A minibinder for a YlxR domain-containing protein

The target is a bacterial YlxR domain-containing protein, with the sequence: MGAEQRQIPARTCVLCRNRRQKDVLFRIVRTPEGDIVFDKTGKLNGRGAYVCRDDGCWDDDVYRGKLQAALKIEIDDSTFKLLYRSINSVIDE

Its site combines a helical face (S78, T79, K81, L82, R85 and S86), strand residues (D35, V37 and F38) and loop residues (K40, L44 and E93). A 68-residue minibinder addresses it through its third and fourth helices, starting from the sequence: FLEAIRRLLAEDVKNSEEFYRRVYEVLARYRKNPELRKYFLAFKYNYSPDASVSKVKAFLREIIELEQ

Predicted complex (target, then binder):
Amino acid sequence: MGAEQRQIPARTCVLCRNRRQKDVLFRIVRTPEGDIVFDKTGKLNGRGAYVCRDDGCWDDDVYRGKLQAALKIEIDDSTFKLLYRSINSVIDE
Amino acid sequence: FLEAIRRLLAEDVKNSEEFYRRVYEVLARYRKNPELRKYFLAFKYNYSPDASVSKVKAFLREIIELEQ
Repeated sequence: MGAEQRQIPARTCVLCRNRRQKDVLFRIVRTPEGDIVFDKTGKLNGRGAYVCRDDGCWDDDVYRGKLQAALKIEIDDSTFKLLYRSINSVIDE
Repeated sequence: FLEAIRRLLAEDVKNSEEFYRRVYEVLARYRKNPELRKYFLAFKYNYSPDASVSKVKAFLREIIELEQ
């Protein structure tokens, strides 16, 4: 009985450009309906962008701009703040 | 909307699965509102039924802060 070999894919954070294993990155998804959602499970449908935990940049307009470019959609202020707080809630666990 | 969130914060529910369902019911009422459904989606996809009541209440307080 053979063991299935586990893949540990790497992704580049769209914000800081560091390459990290996917399981230590946060996935942010633009759904087909245009909603921007933190995808905690990694299983949501839609265009995804990966971000690392370097939260020193989260309040920077460049950070928001890079995320908008990666997802090809404008992100309004309250949506961006909700996303930021959702991710930080996971970090604080 | 904010009145409903404040009522959820005031509830004395100790069972996490019960509180999850109550929050889900309230937020789902607004799933057709393009300005409010982000809170339903964030709750649905980032919280499980076993999330602590205190963590879920912290999320509700964040909604109030963002909307006032």

All structures and binding effects described here are computed, not measured. Each candidate is made from the running best, initially the starting design, and substitutions always refer to the binder.

The K38Y/K55R/E62D variant's engagement with the target likely fades sharply. Binder K38 ordinarily hydrogen-bonds to target S78 and lies against T79 and L82, while binder K55 and E62 meet target E93 and R85. A rigid tyrosine may be a poor substitute for the flexible lysine, but no reliable pose emerges to confirm this.

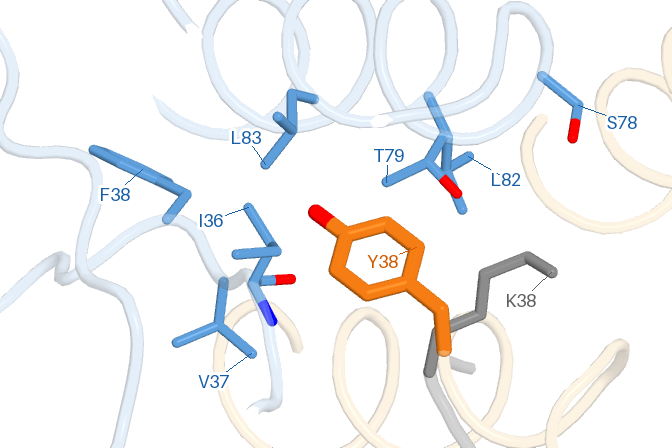
K38Y near target S78, T79 and L82, with the old side chain gray, the new one orange and target residues blue. Each close-up shows one of several predicted models, with close polar atoms joined by dashes; only those that persist from model to model count as bonds in the text.

Next to the running best, the Y39L/E62R/L66A variant is predicted to bind far worse. Binder Y39 and L66 both cover target L82, and both shrink, while the new arginine brings positive charge toward target R85. Lost packing and repulsion are plausible causes, though the binder's placement is uncertain.

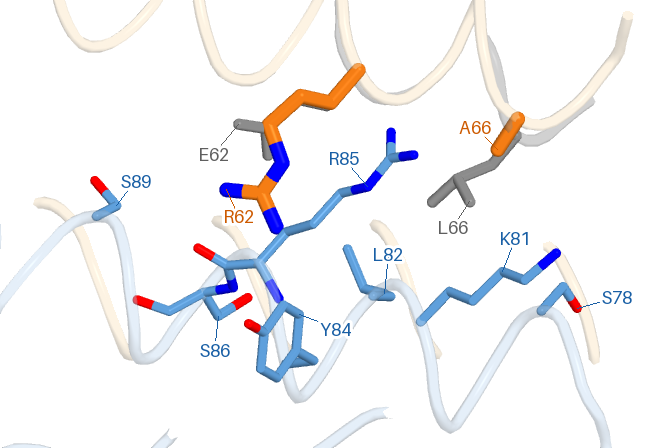
L66A and E62R, with the variant laid onto the earlier pose, near target K81, L82 and R85.

With N46E/L66V, the modelled hold on the target is much looser, and no dependable complex forms. Binder N46, which rests on target F38, acquires a charge, and valine may be too short to span target K81, L82 and R85 as leucine does.

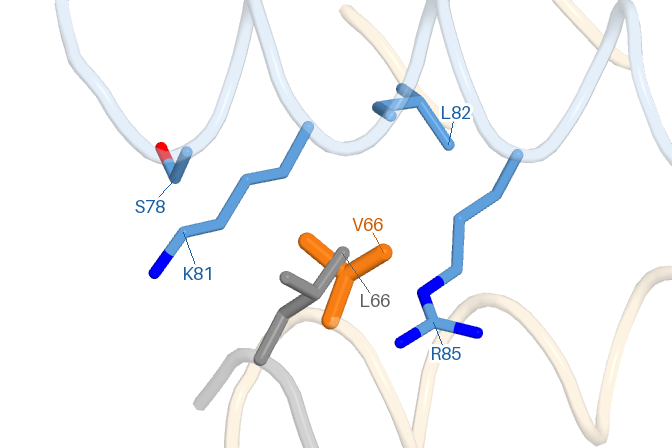
L66V near target S78, K81, L82 and R85.

The L41I/E62M variant, set against the running best, is predicted to be a stronger binder. Isoleucine retains leucine's contacts with target D35 and V37. Methionine touches target R85, as glutamate did, and also reaches L82, although binder L66 loses R85. A flexible nonpolar chain plausibly suits both the leucine and the hydrocarbon stem of the arginine. Both substitutions are carried forward.

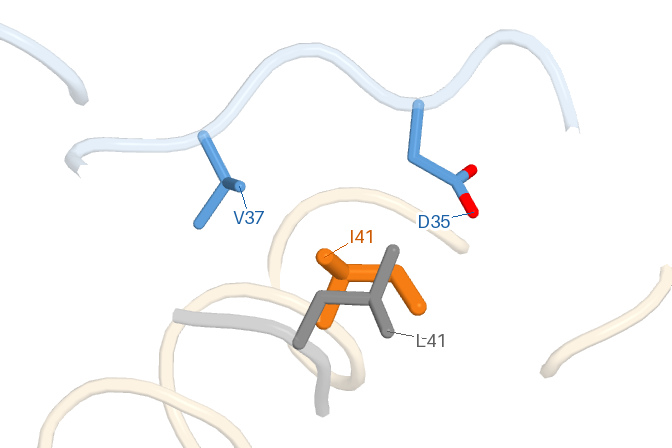
L41I beside target D35 and V37.

The N15D/A28E/I41L variant's engagement likely remains steady, and the running best stands. Binder positions 15 and 28 make no lasting target contact, and the restored leucine still meets target D35 and V37. This suggests that M62 supplied most of the preceding gain.

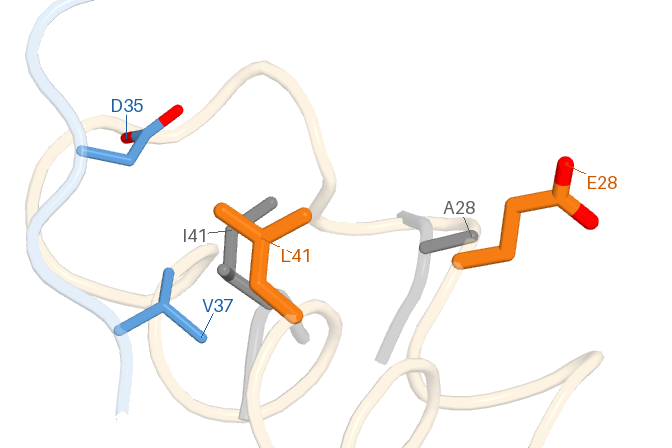
I41L and A28E, with target D35 and V37.

Compared with the running best, the I41H/M62Q variant is expected to bind far worse. Histidine keeps isoleucine's neighbors and adds a hydrogen bond to target D35, while glutamine keeps target R85 but loses L82. The new bond apparently cannot repay the cost of making two nonpolar contact residues polar.

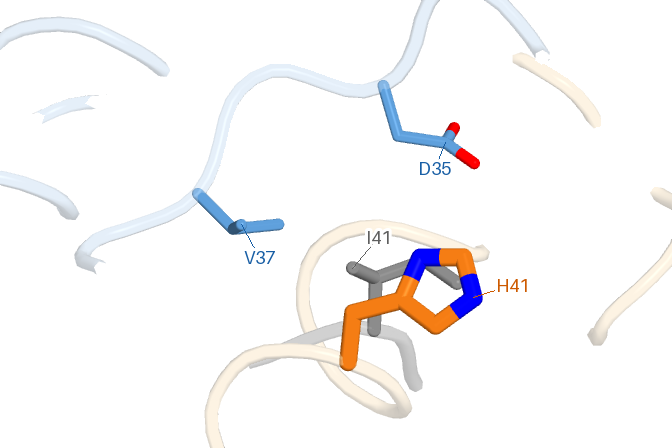
I41H beside target D35 and V37.

The change P34G/L66I gives a tighter predicted hold. Binder position 34 lies in a loop and has no steady target contact in either form. Isoleucine at 66 keeps target K81 and L82 and adds S78, even as binder M62 leaves L82 and binder K55 loses its salt bridge to target E93. Isoleucine's shape may fit the helical face better, or glycine may let the loop settle. Both join the running best.

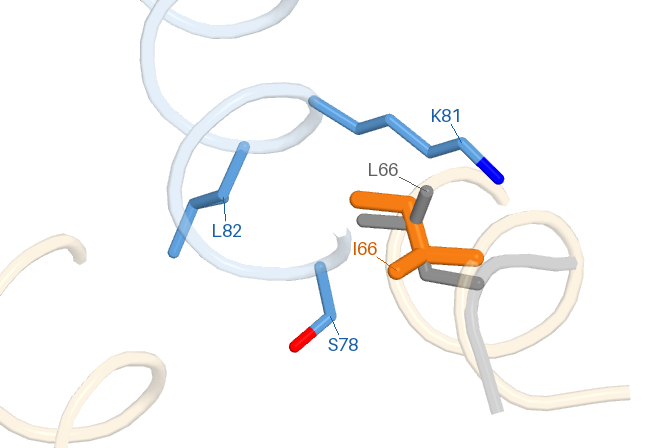
L66I against target S78, K81 and L82.

The K38H/N46F variant, set against the running best, is a much weaker binder in the prediction, with no credible pose. Binder N46 now hydrogen-bonds to the backbone of target F38, which a phenylalanine side chain cannot do. Histidine may also lack the reach of binder K38 across target S78, T79 and L82.

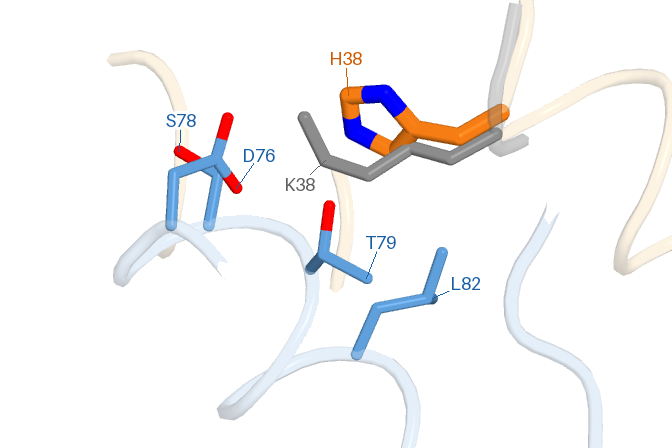
K38H near target D76, S78, T79 and L82.

The N46V/K55F variant's engagement likely fades greatly, leaving its position unresolved. Binder K55 has no persistent contact in the running best, so suspicion falls mainly on valine, which cannot reproduce the asparagine's bond to the target F38 backbone.

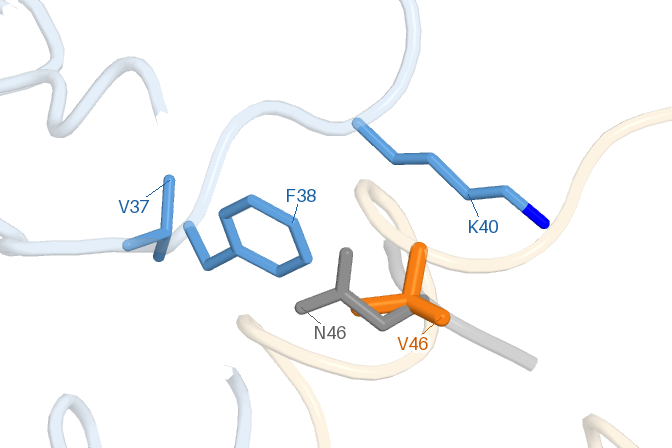
N46V near target V37, F38 and K40.

Next to the running best, the F19A/Y39F/Y47V variant is predicted to bind better. Phenylalanine at 39 covers target L82 just as tyrosine did, position 19 stays out of contact, and position 47 gives up a glancing touch of target S89. The gains appear elsewhere: binder A42 meets target L82, and binder N46 settles against target F38 and adds a hydrogen bond from its own backbone to target K40. Binder R37 loses some packing against target D35. A subtle reseating of the third helix may be responsible, and all three substitutions are kept.

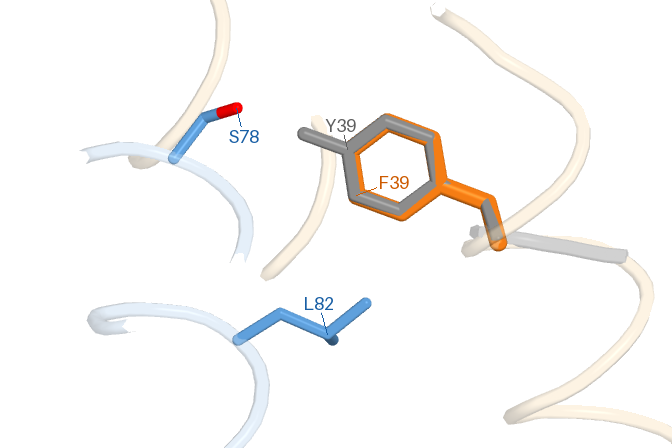
Y39F beside target S78 and L82.

With V13F/F39Y, the computed hold is neither tighter nor looser. Binder position 13 stays off the interface, and either ring at 39 lies on target L82. Removing the hydroxyl therefore seems unlikely to explain the preceding gain.

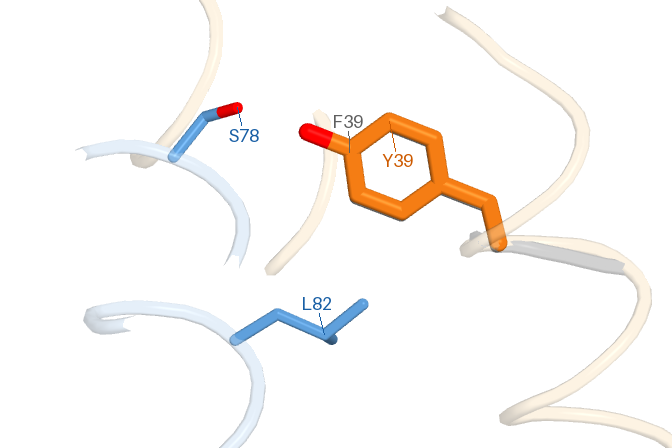
F39Y beside target S78 and L82.

The F39Y/F40Y variant, set against the running best, is predicted to be a roughly equivalent binder. Tyrosine at 39 again preserves the contact with target L82, and neither residue at binder position 40 steadily meets the target. The running best keeps both phenylalanines.

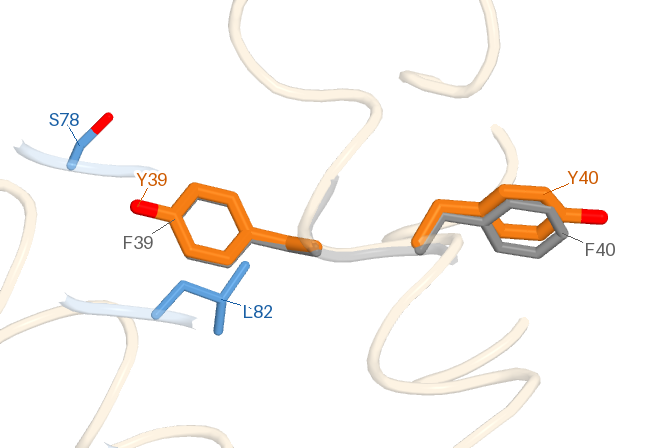
F39Y and F40Y, with target S78 and L82.

The K38R/A42P/Y45I variant's engagement likely falls away steeply, and no trustworthy pose remains. All three positions are contacts on the third helix: K38 and A42 meet target L82, and Y45 covers target V37 and L44. Proline probably disrupts that helix, although its effect cannot be separated from the others.

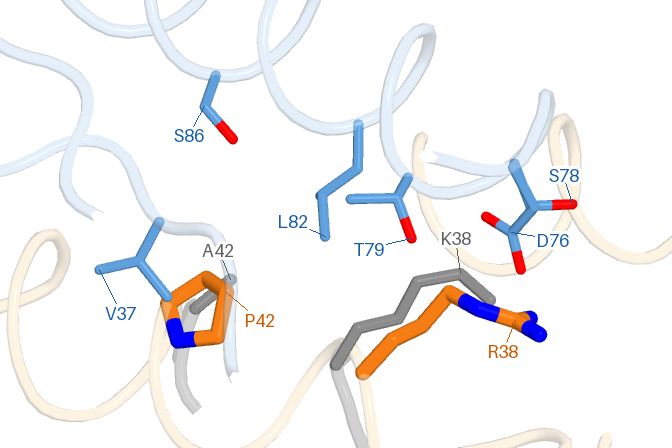
K38R and A42P near target V37, S78, T79 and L82.

Relative to the running best, the N46H/E67Y variant is expected to bind worse. Histidine preserves the hydrogen bond to the target F38 backbone and adds contact with V37, but the backbone bond to target K40 disappears. Binder position 67 loses only a faint touch of target S78. Histidine thus seems a partial stand-in for asparagine.

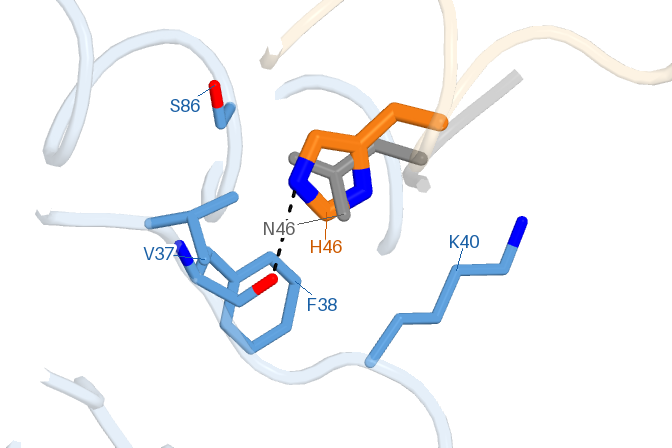
N46H near target V37, F38 and K40.

The change K38M/N46A/K55F leaves the predicted hold much looser and the pose undetermined. Methionine approximates lysine's length but lacks its hydrogen-bonding amine for target S78, and alanine has no side-chain group to bond with target F38. Phenylalanine replaces binder K55, now lying by target E93 and K40. Removing two polar anchors together is a likely cause.

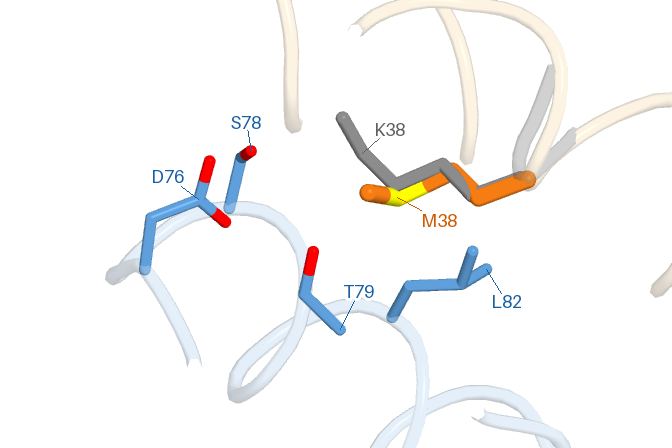
K38M, with the variant laid onto the earlier pose, near target S78, T79 and L82.

The K38R/K55L/E65R variant, set against the running best, is a far weaker binder by computation and finds no convincing placement. Binder E65 forms a salt bridge with target R85, which arginine would turn into repulsion. The contacts of binder K38 with target S78 and binder K55 with target E93 may suffer too.

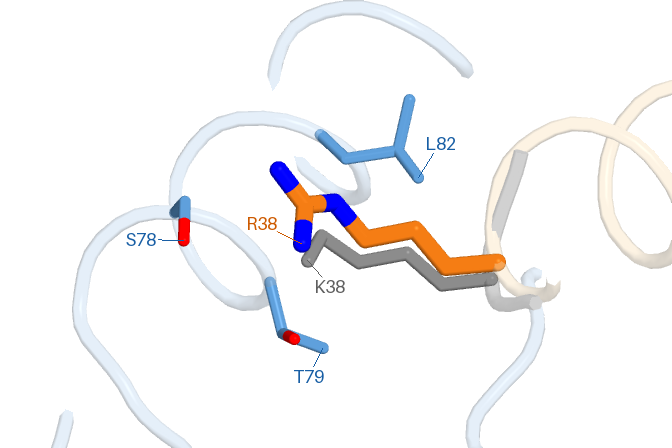
K38R near target S78, T79 and L82.

The K38R/N46E variant's engagement likely fades drastically, again without a reliable pose. Arginine keeps the charge at 38 but presents a broader tip to target S78, and glutamate lacks the amide with which asparagine can donate a hydrogen bond to the target backbone. Either could be responsible.

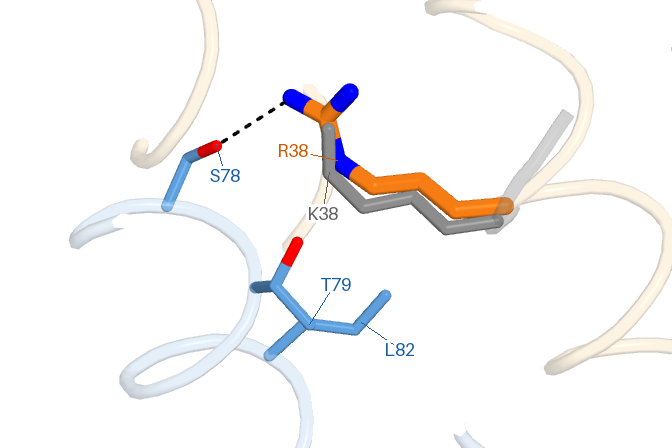
K38R beside target S78, T79 and L82.

Next to the running best, the N46Q/E65D/I66V variant is predicted to bind far worse. Glutamine abandons target F38 and K40 to bond with S86, the shorter aspartate only grazes target R85, and binder A42 loses target L82. Valine retains all of isoleucine's partners. Side-chain length at 46 and 65 appears to matter even when the functional group is conserved.

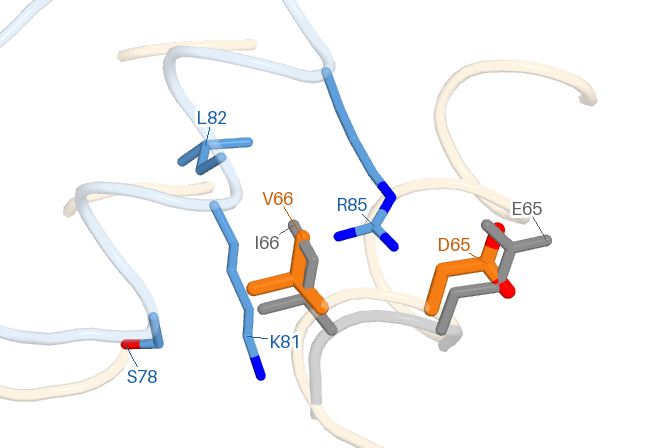
I66V and E65D near target S78, K81, L82 and R85.

The best design overall carries F19A/P34G/Y39F/L41I/Y47V/E62M/L66I. It is predicted to bind far better than the start, through a confidently modelled interface, and has the sequence: FLEAIRRLLAEDVKNSEEAYRRVYEVLARYRKNGELRKFFIAFKYNVSPDASVSKVKAFLRMIIEIEQ

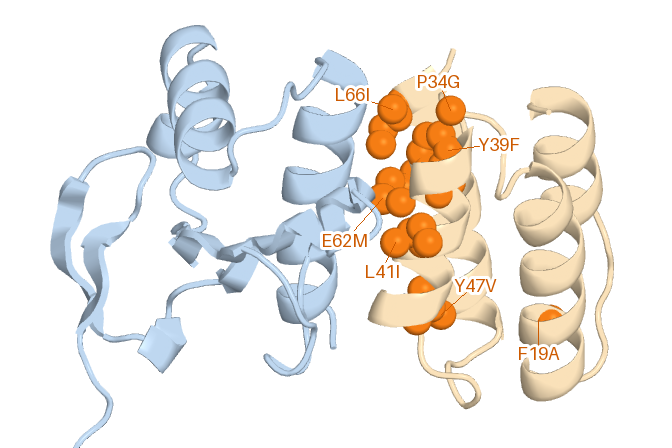
The final complex, with the target pale blue, the binder pale orange and side chains that differ from the start as orange spheres.

For this target, the predictions favor largely nonpolar cover around target L82: phenylalanine or tyrosine at binder position 39, alanine at 42, methionine at 62 and isoleucine at 66. Target V37 is served by isoleucine or leucine at binder position 41 and tyrosine at 45.

Around this patch, they favor polar side chains of particular reach. Binder K38 bonds to target S78, binder N46 to target F38 and K40, and binder E65 and R37 form salt bridges with target R85 and D35, respectively. Every candidate that replaces K38 or N46 is predicted to bind less well, though neither is ever changed alone. With the same caution about combined substitutions, the predictions argue against positive charge facing target R85, shorter side chains at 65 or 66, making 41 and 62 polar together, and proline within the third helix.